# Side-chain swaps in a nanobody modelled against cyanobacterial ClpS

The site on the ATP-dependent Clp protease adapter protein ClpS posed a mixed chemical problem. Its mostly helical surface placed methionines and valines beside glutamates and glutamines, so a binder had to cover nonpolar side chains without stranding their polar neighbours. All structures and outcomes here were computed, and no affinity measurement supports them.

Target sequence: MSTQVINKPDTKSNTKRRHDPGYKVLLHNDSYNTMEYVVQVLMETVSLSEPQAVSVMMETHQTGVGLVTTCALEHAEFYCESLKSRGLTSTIEPAE

Starting nanobody sequence: EVQLVESGGGLVQAGGSLRLSCVASGIGANLKLMAWYRQPPGNERDWVATIYQRTTLYADSVKGRFTVSRDNAKNTLYLQMNSLEPEDTATYYCWDMSRGIWGQGTLVTVSS

Folding the sequences together gives this model.
């Protein structure tokens, strides 16, 4: 026996939750560092897996900017400063 | 000092397969961060695949059909191309991304 529950379309589900999407850590292309060095630094300083680091490097090379990771502000600032300390060009920005 | 030479291109029917090779030669030649690119007639070079250590990455258009691999003892990079489509017609180049060196290219023509 099937039971049919009559529900209005959930127009009240448009309740917006407080959303904190974090901060993007971005890597910018440069002509100074080798691509292999970029991969090594990403693995060492941000703990990216090898596939993640290669993917970010390729994106950065091909488009001029790559998304390293998205995380809370304190971690994003730490990663950005760590990447810069290793000679890479990095910035952060709000994820949304 | 290091030179890359591609081979294995040719004419193949749609649905067919080809295996491309890229041999690195010269003092200190070794394969580290390598890629395959292709240049369709009248177009710019498009990325196909990248290999580094145990990592391989593929462009969406070739994923599942192409496999990049290497034989370090022979300093040779391979691209196995299966289920070829006319849109795969291009000159294929290997690129040593660590050294910034391109090969001369090998032409692949896929007929319908």
């Amino acid at each position: 026996m099937s039971t049919q529950v009559i529900n209005k379309p959930d127009t009240k589900s448009n309740t917006k939750r407080r959303h904190d999407p974090g901060y993007k850590v971005l890597l910018h292309n440069d002509s100074y560092n080798t691509m292999e060095y970029v991969v090594q630094v990403l693995m060492e300083t941000v703990s990216l897996s090898e596939p993640q680091a290669v993917s970010v490097m390729m994106e950065t090379h091909q488009t001029g900017v790559g998304l390293v990771t998205t995380c809370a502000l304190e971690h994003a600032e730490f990663y950005c400063e760590s990447l810069k300390s290793r000679g890479l060009t990095s910035t952060i920005e709000p994820a949304e | 000092e290091v030179q890359l030479v591609e081979s294995g291109g040719g004419l193949v029917q749609a649905g067919g397969s080809l295996r491309l090779s890229c041999v690195a030669s010269g003092i200190g030649a070794n394969l580290k961060l390598m890629a395959w690119y292709r240049q369709p007639p009248g177009n710019e070079r498009d990325w196909v695949a990248t290999i580094y250590q145990r990592t391989t990455l593929y462009a969406d258009s070739v994923k599942g059909r192409f496999t990049v691999s290497r034989d370090n003892a022979k300093n040779t990079l391979y691209l196995q191309m299966n289920s070829l489509e006319p849109e795969d017609t291009a000159t294929y180049y290997c690129w040593d991304m660590s050294r910034g060196i391109w090969g001369q290219g090998t032409l692949v023509t896929v007929s319908s």

Numbering runs sequentially along each chain, not by an antibody scheme, and every swap belongs to the binder. Initially, binder L33, W47, T50, W95 and M97 gathered around target M35, M57 and M58. Binder K32 and S98 met target E36, while the CDR2 stretch from Y52 to T55 lay against target E50. Each candidate was made from, and compared with, the best design so far, called the parent.

## Y52W+T55Y

Y52W+T55Y ranked far worse than the starting design. Binder Y52 had hydrogen-bonded to target Q40 and T55 to target E50, but the candidate could not be placed reliably. Both swaps added bulk, which may have crowded this closely engaged loop.

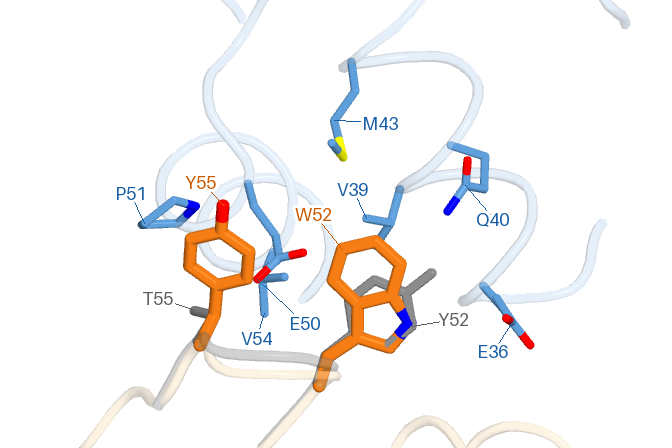
Y52W+T55Y overlaid on the parent's pose, with old side chains in gray, new ones in orange and target residues, including E36, Q40, E50 and V54, in blue. The close-ups each come from a single predicted structure, whose polar contacts are dashed; some don't hold up in repeat predictions, and the text doesn't count them.

## K32R+L57I

With K32R+L57I, the modelled interface improved, and both swaps were carried forward. In CDR1, K32 had simply rested against target E36, whereas R32 added a salt bridge, a pairing suited to arginine's broad, charged guanidinium group. In CDR2, I57 kept leucine's contacts with target V54 and S55 and also reached M58. Binder Q53 traded packing for a hydrogen bond to target E50, and binder S98 lost its bond to target E36. Either swap could have supplied the gain.

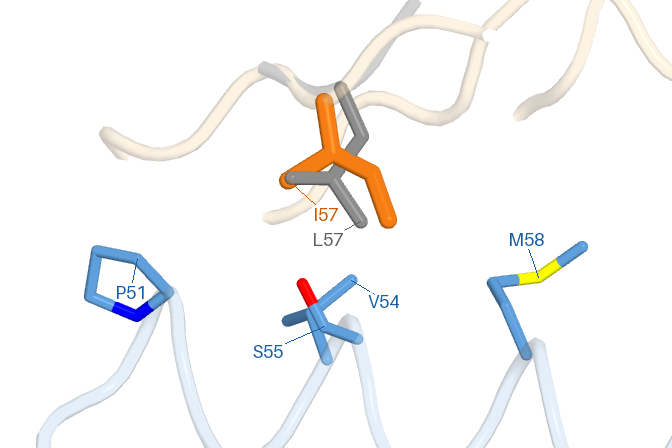
L57I beside target P51, V54, S55 and M58.

## L33V+Q53K

L33V+Q53K was predicted to be severely damaging. Binder L33 had touched target M35 and E36, but the shorter valine reached only E36. K53 merely grazed target E50, to which glutamine had hydrogen-bonded. Bonds from binder Y52 to target E36 and from the binder R54 backbone to target E50 also disappeared, suggesting a disturbance beyond the swapped residues.

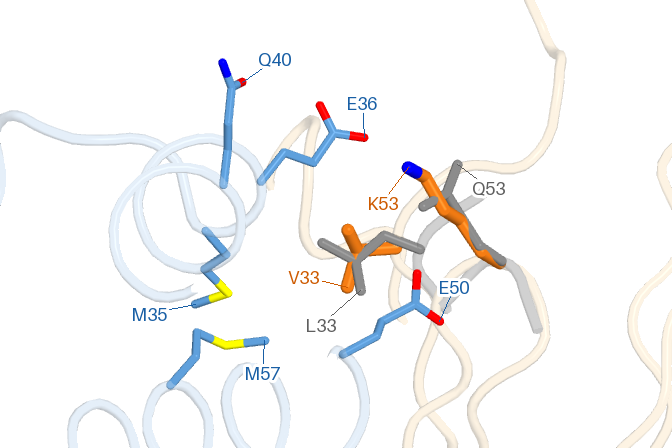
L33V+Q53K with target M35, E36, Q40, E50 and M57.

## Y52F+I57L

The modelled interface deteriorated sharply with Y52F+I57L. F52 preserved the ring's packing against target E36, V39, E50 and V54 but, lacking a hydroxyl, lost the hydrogen bond to E36. L57 gave up target M58, and binder Q53 touched target E50 without bonding to it. The missing hydroxyl was a plausible cause, although its effect was not isolated.

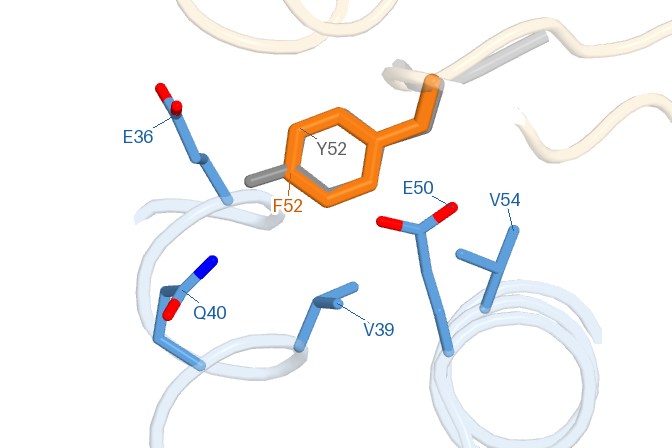
Y52F among target E36, V39, Q40, E50 and V54.

## L33N+S98D

The L33N+S98D candidate ranked far below the parent. Binder L33 had lain against target M35 and E36, while S98 in CDR3 had only brushed E36. No dependable arrangement emerged afterwards. A polar amide beside methionine or a new acid beside glutamate could each have been unfavorable.

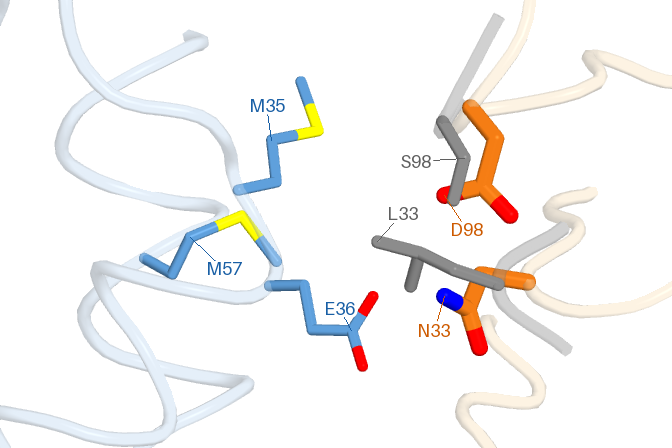
L33N+S98D near target M35, E36 and M57.

## T50D+R54H

For T50D+R54H, the prediction was strongly damaging. In the parent, binder T50 had leaned on target M58, and the R54 backbone had hydrogen-bonded to target E50. The candidate's position was uncertain. Adding an acid and removing an arginine both made CDR2 more negative, which may have suited this glutamate-bearing surface poorly.

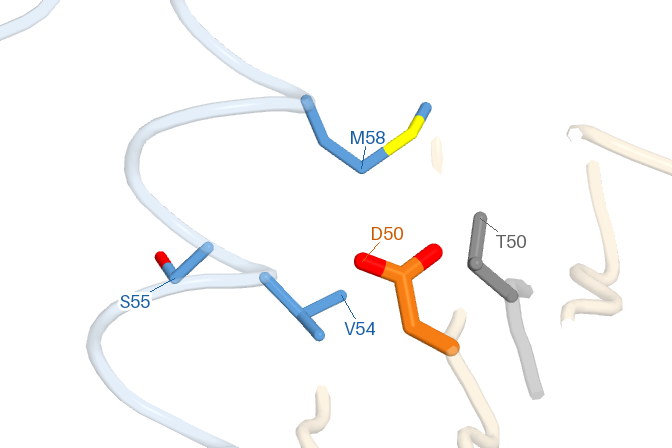
T50D alongside target V54, S55 and M58.

## I57L+S98D

I57L+S98D was predicted to be advantageous and became the parent, with R32 retained. Where serine had hardly met the target, D98 nestled against target T34 and M35 and hydrogen-bonded to the backbone of M35 and E36. Backbone NH groups at the start of a helix are good partners for a carboxylate, which may have outweighed the nearby negative charge of E36.

The restored L57 kept target V54 and S55 but lost M58. Binder L33 withdrew from target E36, binder W47 left target Q62, and binder Q53 exchanged its hydrogen bond to target E50 for packing. The contacts pointed toward D98 without proving it responsible. They also made L33N the likelier liability in L33N+S98D.

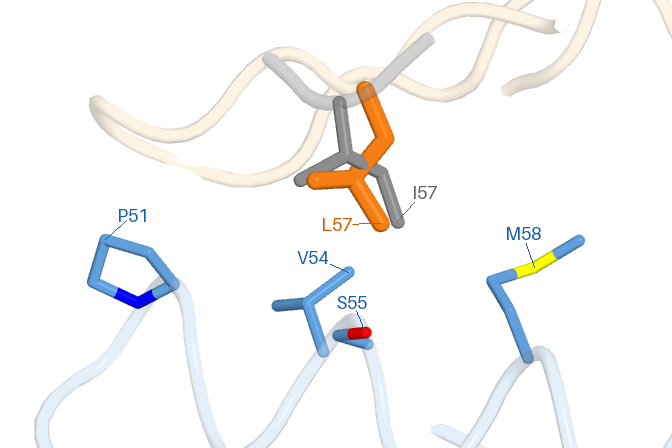
I57L next to target P51, V54, S55 and M58.

## R32L+Y52F

R32L+Y52F ranked much worse than its parent. L32 touched target E36 but could not replace arginine's salt bridge. F52 kept its packing but lost tyrosine's hydrogen bonds to target E36 and Q40, and binder Q53 parted from target E50. The target's E36 thus remained covered while losing polar partners, probably a costly combination.

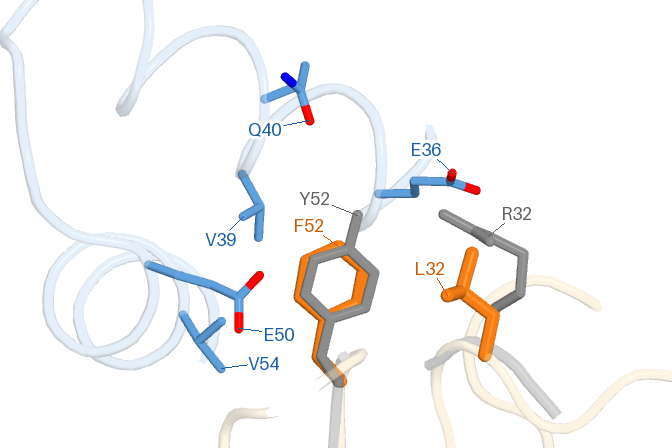
R32L+Y52F with target E36, V39, Q40, E50 and V54.

## R32K+Q53R

Under R32K+Q53R, the modelled interface deteriorated. K32 maintained a salt bridge with target E36, and R53 added one with target E50, which glutamine had only touched. Binder W47 regained target Q62. However, the binder's R54 backbone bond to target E50 vanished, as did D98's packing against target M35. These mixed changes did not clearly explain the result, but an extra salt bridge evidently guaranteed no gain.

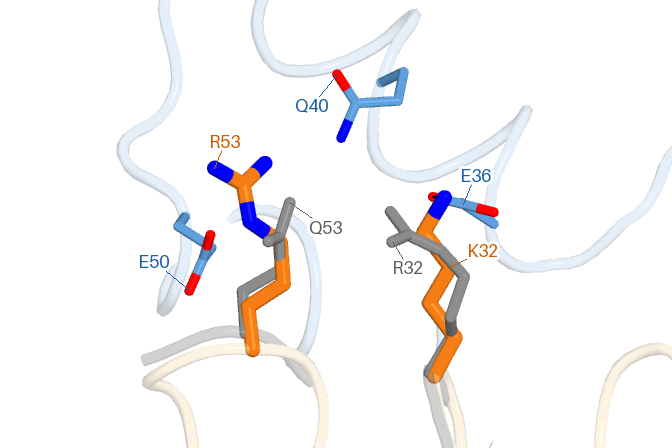
R32K+Q53R beside target E36, Q40 and E50.

## T50S+Y52V

T50S+Y52V was predicted to be highly damaging. Serine lacked the methyl group of binder T50, which had contacted target M58. Valine lacked both the ring and the hydroxyl with which Y52 had engaged target E36, V39, Q40, E50 and V54. The smaller residues may have left the interface underfilled, though no trustworthy complex was obtained to confirm this.

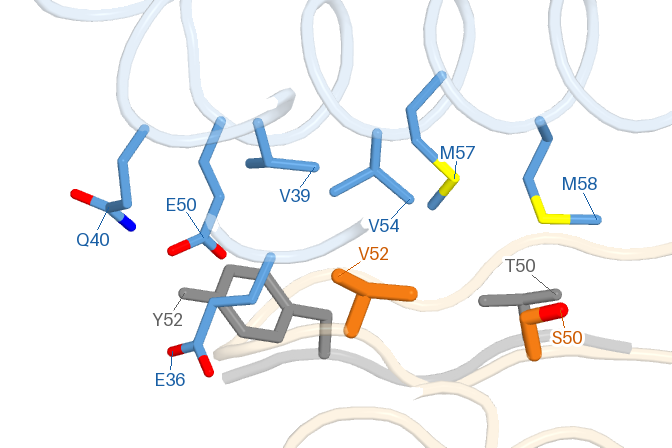
T50S+Y52V superimposed on the parent's pose, near target E36, Q40, E50, V54 and M58.

## W95T

The single swap W95T ranked better and was carried forward. In CDR3, W95 had rested on target H61, whereas T95 made no persistent target contact. Elsewhere, binder W47 gained target Q62 and binder L57 gained target M58, while binder M97 lost target M57. The improvement belonged to this swap, but its mechanism seemed indirect: removing the bulky indole may have let neighbouring residues settle more comfortably.

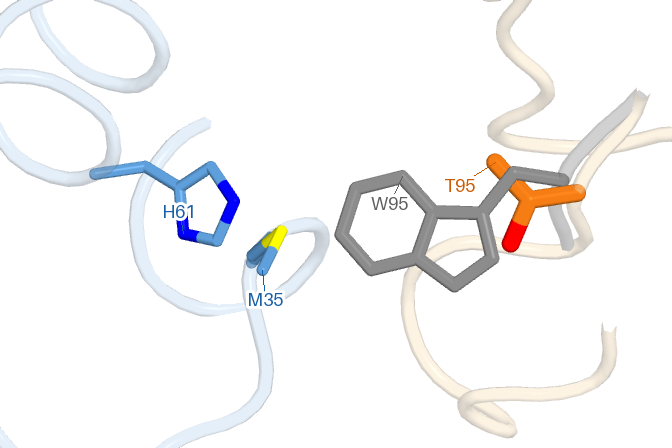
W95T with target M35 and H61.

## Y52R+T55S

Y52R+T55S made the modelled interface deteriorate greatly. Binder Y52 had combined ring packing with bonds to target E36 and Q40, while T55 had bonded to target E50 and touched P51 and V54. The candidate had no well-defined placement. Arginine's charge, although complementary to the glutamates, perhaps could not compensate for losing the ring and threonine's methyl group.

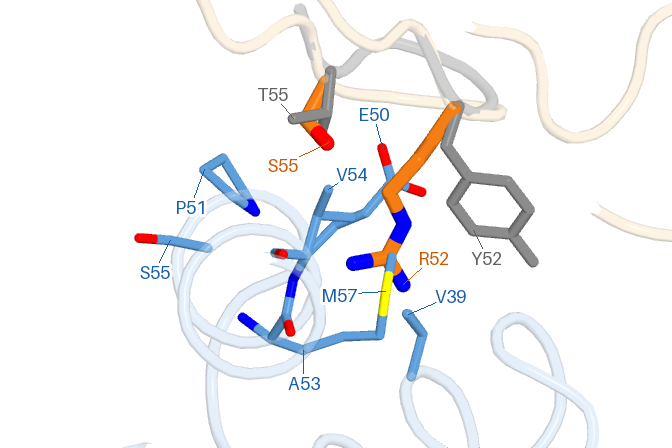
Y52R+T55S laid over the parent's pose, with target V39, E50, P51 and V54.

## R32V+T50E

A far worse ranking followed R32V+T50E. The salt bridge from binder R32 to target E36 gave way to a glancing valine contact, and binder Y52 also lost its bond to E36. The binder's new E50 still touched target M58, as threonine had. Both the loss of partners for the target's acid and a charge beside methionine could have contributed.

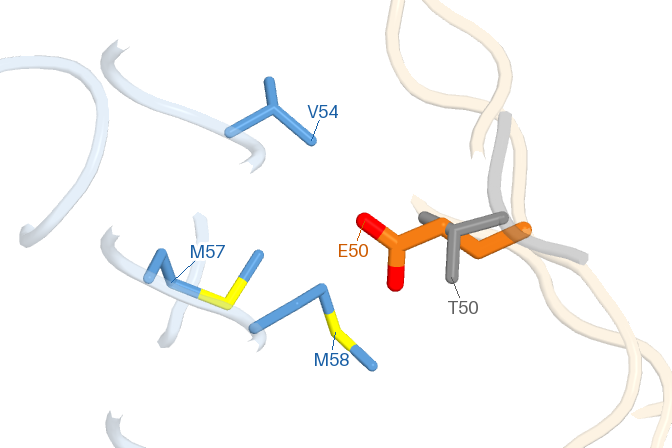
T50E near target V54, M57 and M58.

## R32H+L33R

R32H+L33R was predicted to be very damaging. Binder R32 had paired with target E36, and L33 had covered target M35 and M57; their replacements could not be located with confidence. Mostly neutral histidine would be a poor salt-bridge partner, while arginine at 33 would bring charge to a nonpolar patch. Where CDR1 carried its charge therefore seemed to matter.

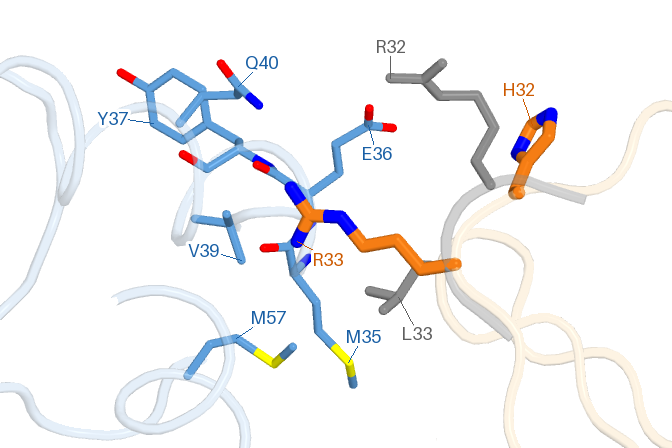
R32H+L33R mapped onto the parent's pose, around target M35, E36, V39 and M57.

## T55D+D98L

With T55D+D98L, the candidate ranked far worse. Binder T55 had hydrogen-bonded to target E50, and D98 to the backbone of target M35 and E36. Modelling gave no convincing complex after the swaps. Aspartate at 55 may have repelled the target's E50, and a leucine side chain at 98 could not accept hydrogen bonds.

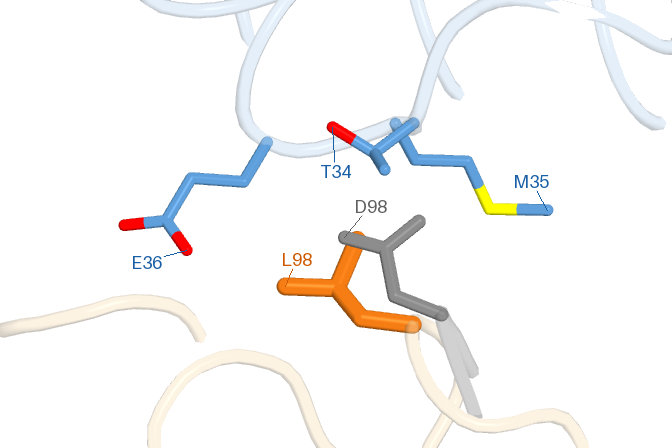
D98L overlaid on the parent's pose, beside target T34, M35 and E36.

## R32D+T50R

The modelled interface deteriorated severely after R32D+T50R. The parent's R32 had formed a salt bridge with target E36, and its T50 had adjoined target M58, but the new geometry remained unresolved. Charge reversal at 32 probably turned attraction into repulsion, while arginine at 50 may have been too large and polar for threonine's place.

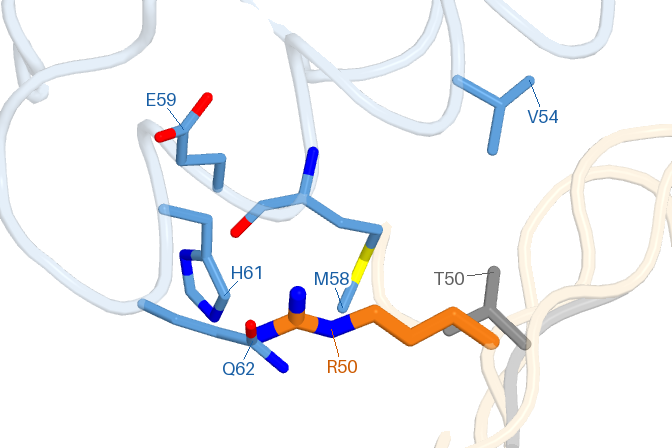
T50R superimposed on the parent's pose, with target V54, M58, E59, H61 and Q62.

## Y52H+D98Y

Y52H+D98Y ranked far below the parent. Binder Y52 had bonded to target E36 and Q40, and D98 to the target backbone at M35 and E36; no reliable contacts could be assigned afterwards. Histidine may have lacked tyrosine's reach, while tyrosine at 98 replaced a compact carboxylate with a bulky ring.

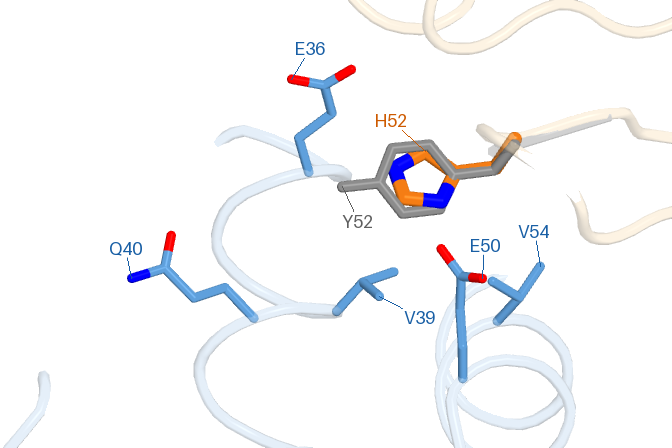
Y52H amid target E36, V39, Q40, E50 and V54.

## K32R+W95T+S98D

The best design overall was the W95T candidate, which differed from the start by K32R+W95T+S98D, position 57 having returned to leucine. It ranked far better than the starting nanobody, and its interface was predicted with confidence.

Final nanobody sequence: EVQLVESGGGLVQAGGSLRLSCVASGIGANLRLMAWYRQPPGNERDWVATIYQRTTLYADSVKGRFTVSRDNAKNTLYLQMNSLEPEDTATYYCTDMDRGIWGQGTLVTVSS

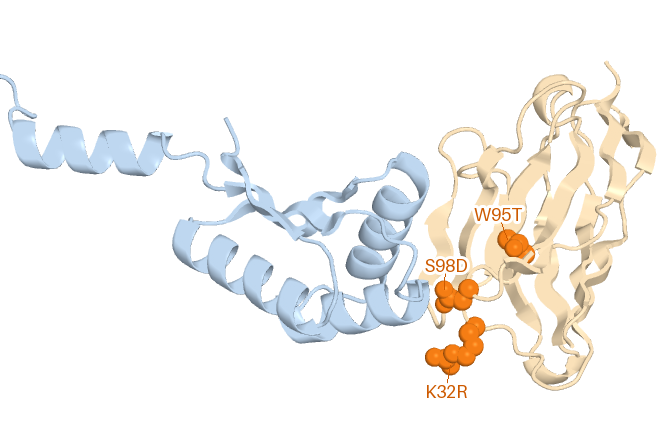
The whole final complex, with ClpS in pale blue, the nanobody in pale orange and side chains that differ from the start as orange spheres.

## What the predictions favored against ClpS

The predictions favored well-placed polar partners around a nonpolar centre. Arginine at binder position 32 paired with target E36, and tyrosine at binder 52 combined ring packing with hydrogen bonds to target E36 and Q40. Binder T55 and the R54 backbone engaged target E50. Aspartate at binder 98 met the target backbone at M35 and E36, so an acid could be accommodated near a glutamate when it had suitable donors.

Over target M35, V54, M57 and M58, the favored side chains were uncharged and largely hydrophobic: binder L33, W47, T50, L57 and M97, with isoleucine also tolerated at 57. At binder 95, a small threonine was preferred to tryptophan despite making no lasting contact.

The predictions argued against replacing binder Y52 or T55, removing the positive charge at 32, shortening L33 or making it polar, placing a charge at 50, and exchanging D98 for a bulky residue. These warnings all came from paired swaps, so they applied most firmly to the combinations tried.